Client: The target is the immunity protein Imm1, possibly just one domain of it, and the binder is a nanobody, numbered sequentially along its chain.

Target: MTFRSKETLDAWIEEFQQFGYPLVVKVIPQDGSLGRDTGLVGITMMNAQTVTYIEPDVPGGNTWRITFESRDTDLRLGAGGALALSTELAMVSALCAFLETKSHAFVGEDPADADELRPD

Starting nanobody: QVQLVESGGGLVQAGDSLTLSCAASGRIFFINSIGWFRQHPGKEREFVASINWEDGSTYYADSVKGRFTISRDDVKNMVYLQMNSLKPEDTAVYYCAAGLGPTISTDSQDYGYWGQGTQVTVSS

Backbone model:
Amino acid sequence: MTFRSKETLDAWIEEFQQFGYPLVVKVIPQDGSLGRDTGLVGITMMNAQTVTYIEPDVPGGNTWRITFESRDTDLRLGAGGALALSTELAMVSALCAFLETKSHAFVGEDPADADELRPD
Amino acid sequence: QVQLVESGGGLVQAGDSLTLSCAASGRIFFINSIGWFRQHPGKEREFVASINWEDGSTYYADSVKGRFTISRDDVKNMVYLQMNSLKPEDTAVYYCAAGLGPTISTDSQDYGYWGQGTQVTVSS
Repeated sequence: MTFRSKETLDAWIEEFQQFGYPLVVKVIPQDGSLGRDTGLVGITMMNAQTVTYIEPDVPGGNTWRITFESRDTDLRLGAGGALALSTELAMVSALCAFLETKSHAFVGEDPADADELRPD
Repeated sequence: QVQLVESGGGLVQAGDSLTLSCAASGRIFFINSIGWFRQHPGKEREFVASINWEDGSTYYADSVKGRFTISRDDVKNMVYLQMNSLKPEDTAVYYCAAGLGPTISTDSQDYGYWGQGTQVTVSS
């Protein structure tokens, strides 16, 4: 399984953002235990105010999945909002595919090395 | 999930002050704003105040401007509603809500996550 540090994911997101998509993306720090990445790719959805993120299907894996978490209230959109949401989803799909491409090419980092900084 | 828990409600007399608290937990890095809404008996929820999580800008309903102050403690992930000069008309269940969109909204439909509510009763 391949481990990715938050710093690695930050670099991938910076590269993706050079394509010019107006998608608001950030890498959120998380616990890297059990081979998990130390970052979570979070999306600010302009037209669906729910927690949305992209992560590997299995820890360290190369297949990525998009999660739209539940809300406490219904999402209600007009026709224009629905159109804008479809555009956002296309960009999220592109990001997910990009992360899969980067993951397939990536040589993993040891999670212990990612957390351990040599002082001198 | 974002979880929100209100506290600090109670019975007070007209002219008194009260502070409500909203504790946020769970997926808190996704929060863009916290708003307070209130629901009078038999009425729909109405906007009271909101604060932007990043820049701290605030918005208030006209009915509470000058009396209520919203603030945050980002170390504790708490939002506070200081309510001064309380009136019987302020009697309601107060809810905090989390918005994840890029801008503050006064529309309750734009908030995806809600607390359980805390009762505020202002006697004359």

Where is the site?

Consultant: It spans target strands carrying K26, I28 and V51 to Y53, and loops carrying M46, Q49, T50 and E69 to T73. The nanobody meets it mainly through CDR1 and CDR3. Every structure and effect here is a computed prediction, with no binding measurement behind it.

Client: With the starting design as the reference, what does F30->T do in CDR1?

Consultant: The binder's F30 rests against target I28, G42, V51, T52 and Y53. Predicted affinity falls sharply, and no reliable pose emerges. Threonine is probably too small and polar to cover that largely hydrophobic patch.

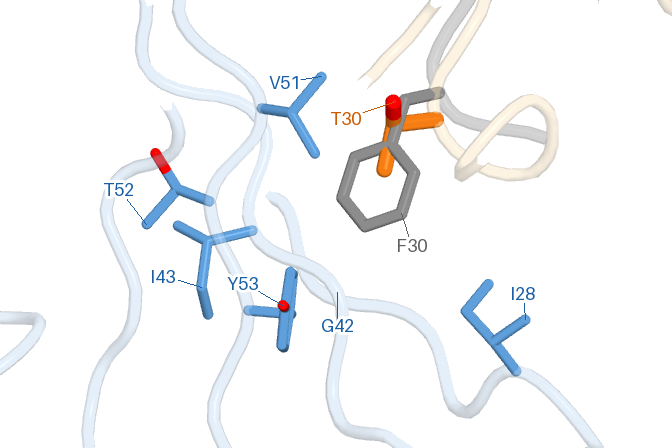
F30->T near target I28, V51 and Y53, with the old side chain gray, the new one orange and target residues blue. Dashes in these pictures mark polar contacts in a single prediction; the text goes by what most predictions agree on, which may be fewer bonds.

Client: What about G101->Q + G112->E + Y113->L in CDR3?

Consultant: G101 and G112 make backbone hydrogen bonds to target Q49 and D72. Y113 lies against target T50, V51 and R71 and hydrogen-bonds to T50 and the backbone of V51 and S70. The mutant is far inferior by the score, with its placement uncertain. Losing the ring or putting an acid near target D72 could each contribute.

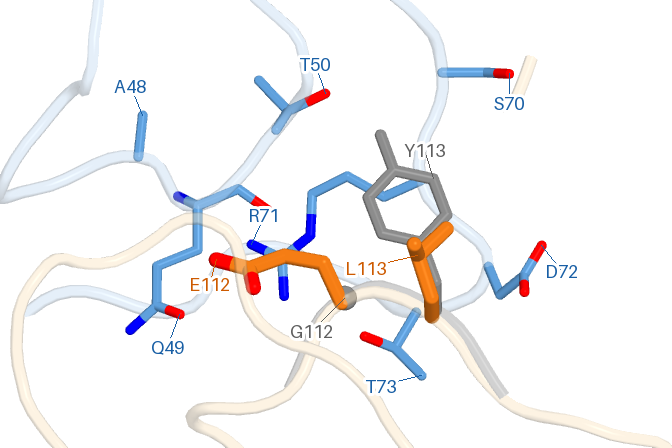
Y113->L and G112->E overlaid on the reference pose, near target T50, R71 and D72.

Client: And F29->R + Y111->Q + G112->L?

Consultant: F29 touches target I28 and has a backbone hydrogen bond to K26, while Y111 and G112 bond through backbone to target T73 and D72. Predicted affinity is much lower, and the model cannot settle on a pose. Arginine might be repelled by target K26, though no substitution can be singled out.

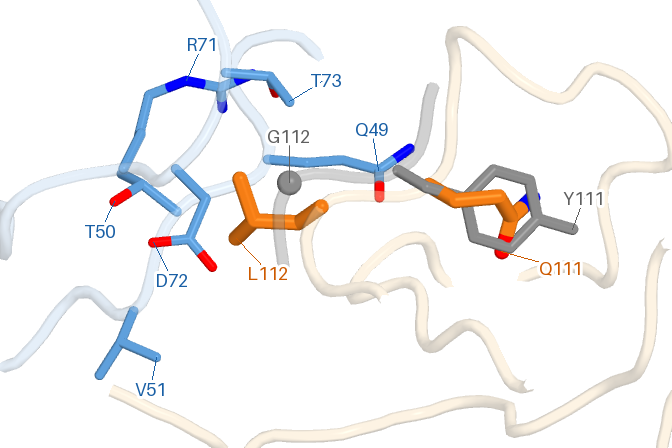
G112->L and Y111->Q near target R71, D72 and T73.

Client: How does R27->E + G112->E + Y113->M fare?

Consultant: R27 forms a salt bridge with target E69, lies against V51 and Y53, and hydrogen-bonds to Y53. G112 pairs with the target's D72 backbone, and Y113 covers T50, V51 and R71. This combination is predicted to weaken binding greatly, leaving no dependable pose. Swapping the salt bridge for like charges is one plausible cause.

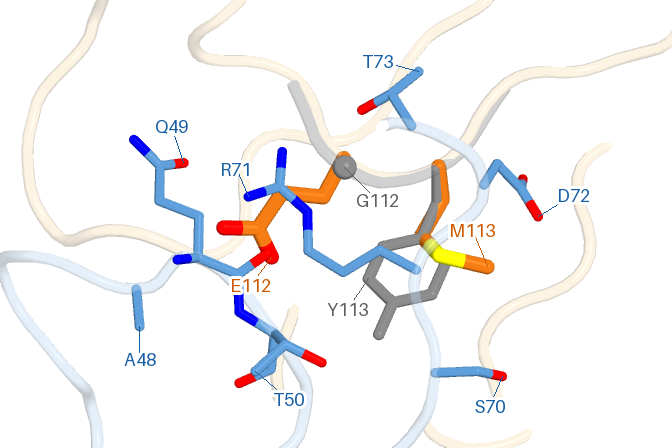
Y113->M and G112->E overlaid on the reference pose, near target T50, R71 and D72.

Client: What happens with G99->L?

Consultant: The binder's G99 only grazes target Q49. Predicted affinity rises, so this mutant becomes the reference. Leucine makes just as little contact, so the interface does not explain the gain; it may restrict the flexibility of CDR3.

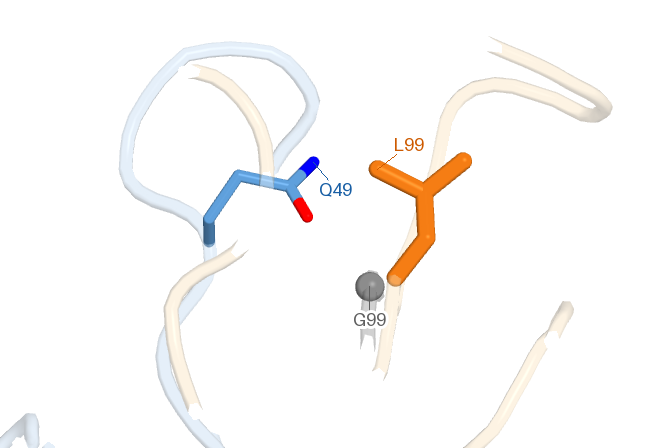
G99->L beside target Q49.

Client: On that background, L100->Y + P102->S + G112->L?

Consultant: L100 nestles against target Q49, T50 and V51, with a backbone hydrogen bond to Q49. P102 touches target M46, and G112 bonds to D72. The mutant comes out far behind in the prediction, without a trustworthy pose. Crowding by tyrosine or leucine, or a looser loop without proline, could be responsible.

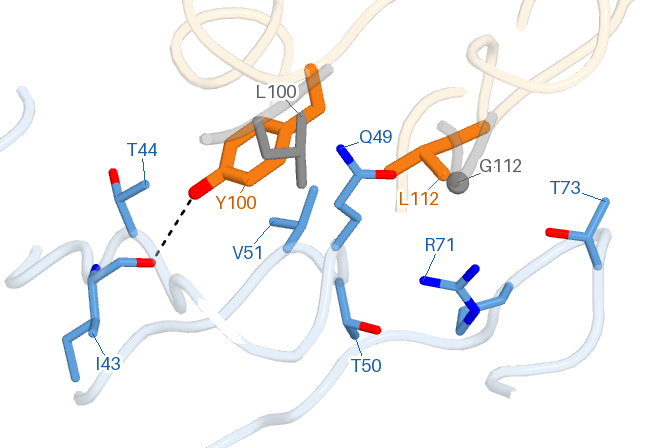
L100->Y and G112->L near target Q49, T50, V51 and R71.

Client: And G101->L alone?

Consultant: G101 offers a backbone hydrogen bond to target Q49. Predicted affinity is essentially unchanged, and the reference stays. Leucine trades that bond for packing against target M46 and Q49, while binder Y113 loses its contact with target R71. The gains and losses may cancel.

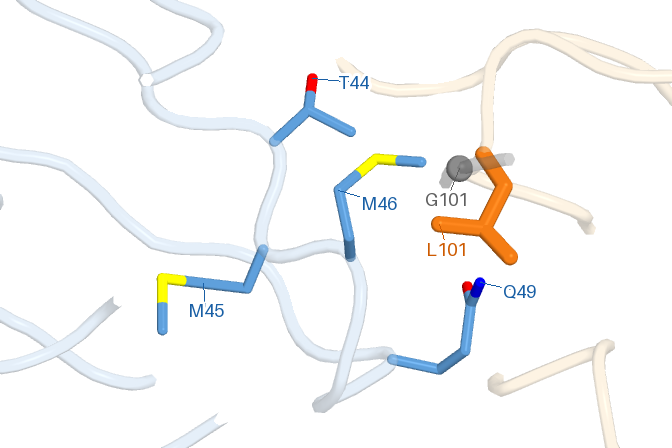
G101->L near target M46 and Q49.

Client: What about F30->Q + P102->F + D110->F?

Consultant: In this reference, F30 covers target I28, L40, G42, V51 and Y53, P102 meets M46, and D110 brushes Q49. Predicted affinity drops steeply, and the pose is unresolved. Polar glutamine seems ill suited to the F30 patch, but the added rings could also interfere.

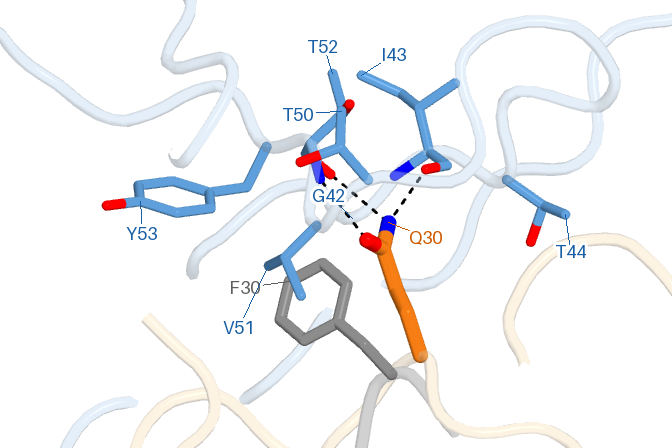
F30->Q near target G42, V51 and Y53.

Client: How about F30->Y?

Consultant: The same binder ring is involved, over target I28, L40, G42, V51 and Y53. The substitution is predicted to weaken binding severely, and no convincing pose remains. Tyrosine adds only a hydroxyl, which suggests a snug site with no room or partner for a polar group.

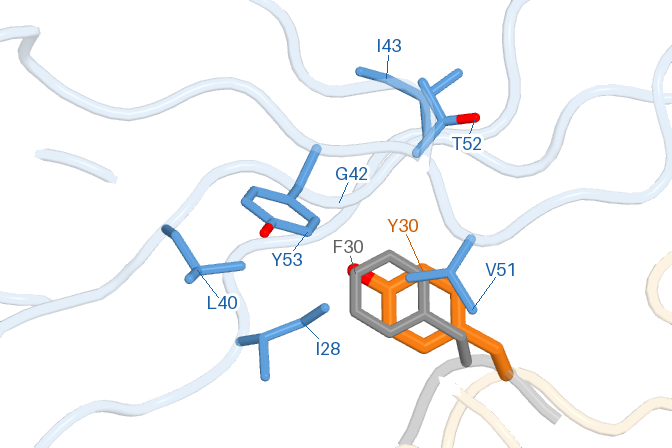
F30->Y among target I28, L40, G42, V51 and Y53.

Client: What does G112->P do?

Consultant: G112 has a backbone-to-backbone hydrogen bond with target D72. Predicted affinity is higher, and the proline joins L99 in the reference. It packs against target Q49 and R71 and pairs with the backbone of both D72 and T73. Binder Y111 also picks up a backbone bond to T73, though Y113 loses its contacts with target T50 and its bond to V51. Proline probably holds the loop in a shape that suits this backbone pairing.

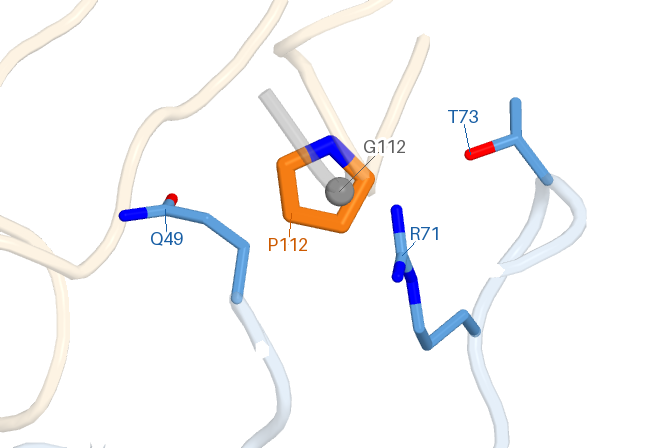
G112->P near target Q49, R71 and T73.

Client: From there, F30->Q + P102->W + P112->Y?

Consultant: F30 sits on the target's I28, V51 and Y53 patch, P102 on M46, and P112 along Q49 and R71 to T73. By the score this mutant is far inferior, and its pose cannot be trusted. It removes the phenylalanine and two loop-stiffening prolines, so the causes may be several.

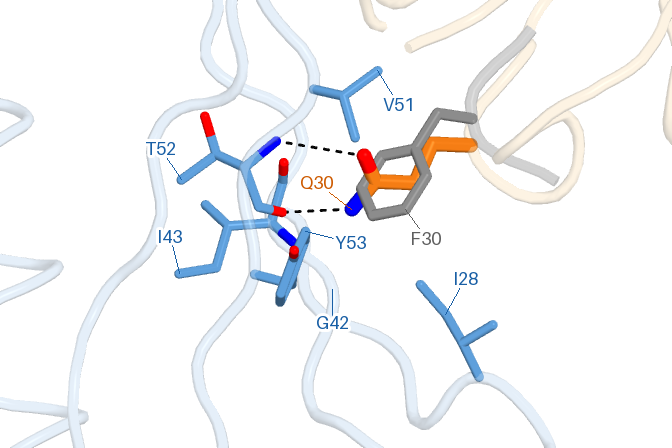
F30->Q near target I28, V51 and Y53.

Client: And R27->L + F29->Y + L100->M?

Consultant: R27 engages target E69, V51 and Y53, F29 meets K26 and I28, and L100 lies on Q49 to V51. Predicted affinity falls. L27 retains only packing against target Y53, and Y29 touches target I28 and P29 but lacks the K26 bond. M100 keeps leucine's contacts, so the lost CDR1 interactions, including the salt bridge, are the likelier cause.

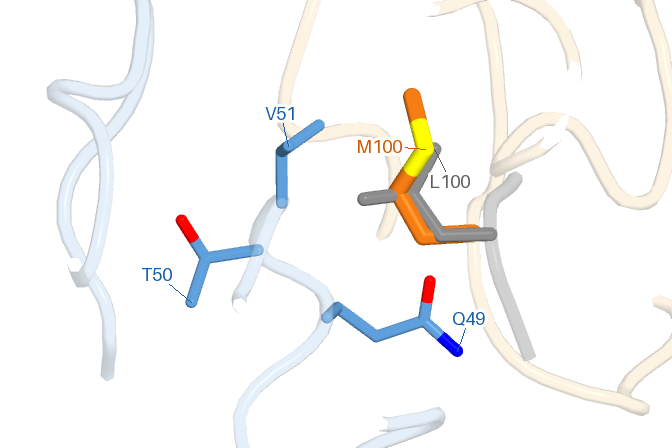
L100->M against target Q49, T50 and V51.

Client: What about L100->G?

Consultant: L100 packs against target Q49, T50 and V51 and has its backbone bond to Q49. The mutant comes out well behind in the prediction, by a large margin. Glycine still bonds to the Q49 backbone, but the packing disappears and CDR1 contacts shift. The nonpolar side chain appears to matter more than the bond.

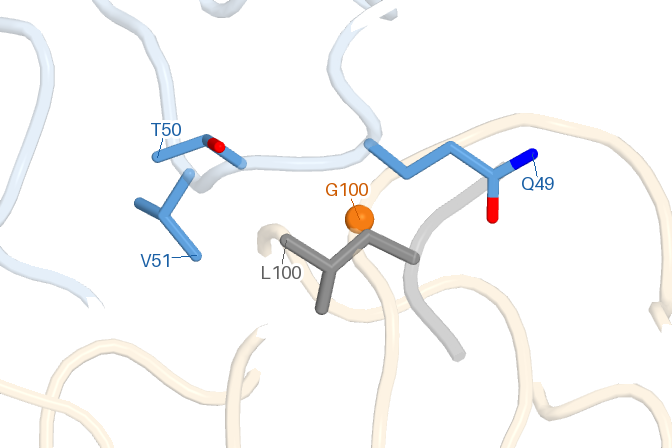
L100->G beside target Q49, T50 and V51.

Client: How does Y113->W fare?

Consultant: Y113 now lies against target V51 and R71 and hydrogen-bonds to the S70 backbone. Predicted affinity is lower. Tryptophan keeps those contacts and reaches target T50, but binder Q1 and F30 lose packing on target S70 and T52, and L100 loses its Q49 bond. The larger ring may nudge the nanobody out of position.

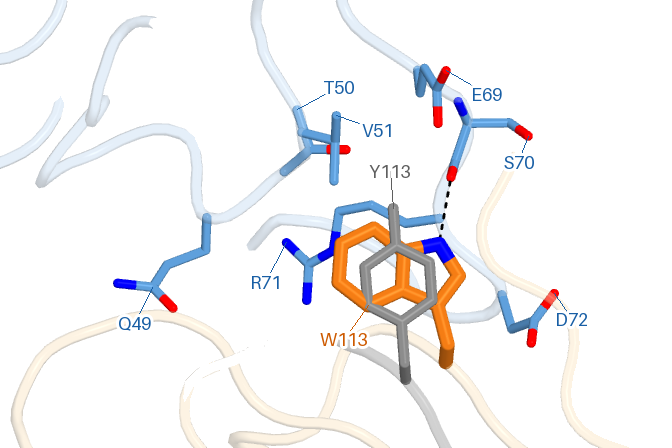
Y113->W near target T50, V51, S70 and R71.

Client: And G101->I + D110->N + Y113->F?

Consultant: G101 bonds through backbone to target Q49, which D110 only skims, and Y113 contacts target V51, R71 and S70. Together they are predicted to strengthen binding, and all are carried into the reference. I101 packs against target M46 and Q49, N110 makes a backbone hydrogen bond to Q49, and F113 gives up the S70 bond while touching V51, R71 and D72. Added nonpolar contact may help, but the credit cannot be divided.

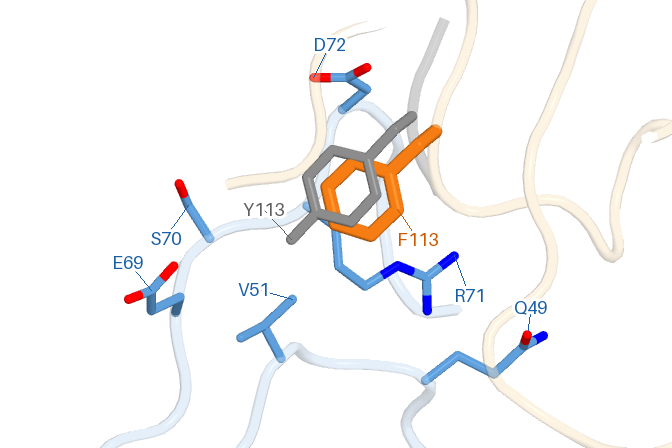
Y113->F near target V51, S70, R71 and D72.

Client: What does L100->K do?

Consultant: The binder's leucine is still seated on target Q49, T50 and V51. Predicted affinity plunges, and the model finds no credible pose. Lysine probably brings a charge to a spot that offers it no partner.

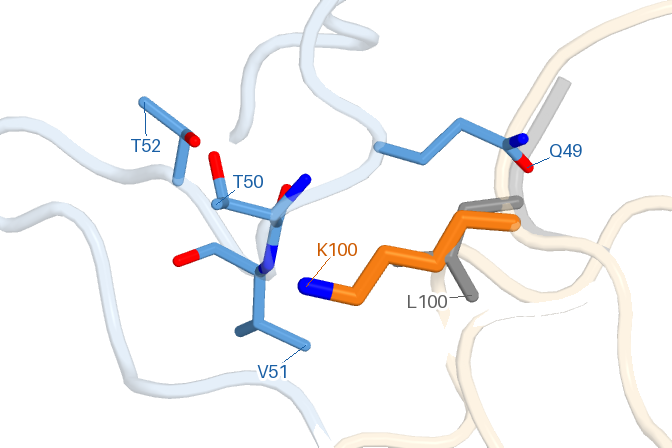
L100->K overlaid on the reference pose, near target Q49, T50 and V51.

Client: And L99->I + Y111->W + F113->Y?

Consultant: L99 hardly reaches target Q49, Y111 has a backbone bond to T73, and F113 rests on V51, R71 and D72. The mutant is inferior by the score, so the reference stands. I99 stays marginal, W111 loses the T73 bond, and Y113 regains the S70 bond but leaves V51. Either loss might matter, and this does not isolate tyrosine from phenylalanine.

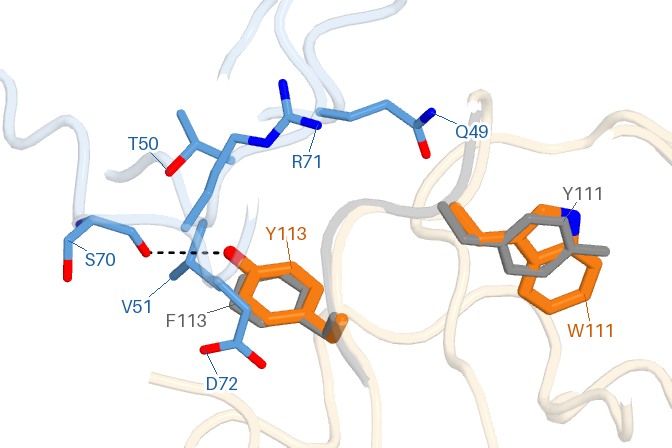
F113->Y and Y111->W near target V51, S70, R71 and D72.

Client: Which design is best overall?

Consultant: The one with G99->L + G101->I + D110->N + G112->P + Y113->F. Its predicted affinity is far higher than the starting design's, and its interface is modelled with confidence.

Final nanobody: QVQLVESGGGLVQAGDSLTLSCAASGRIFFINSIGWFRQHPGKEREFVASINWEDGSTYYADSVKGRFTISRDDVKNMVYLQMNSLKPEDTAVYYCAALLIPTISTDSQNYPFWGQGTQVTVSS

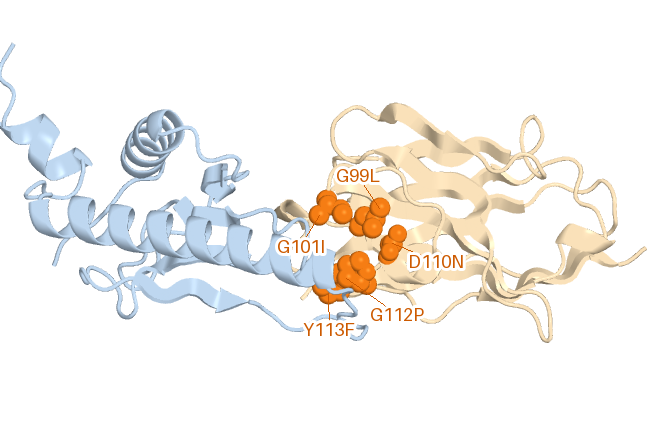
The whole final complex, with the target pale blue, the binder pale orange and side chains that differ from the start as orange spheres.

Client: So what does this target want from a binder?

Consultant: The predictions favor phenylalanine at binder position 30, over target I28, G42, V51 and Y53, and leucine at 100, against target Q49 to V51. They favor proline at 112, pairing with the target's D72 and T73 backbone, and leucine at 99, despite its minimal contact.

With support only from combined substitutions, they also favor arginine at 27 facing target E69, and the set of isoleucine at 101, asparagine at 110 and phenylalanine at 113, which covers target M46, Q49, V51 and R71.

They disfavor threonine or even tyrosine at 30, glycine or lysine at 100, and tryptophan at 113. Glutamate, leucine and tyrosine at 112 also look risky, though each appears only alongside other changes.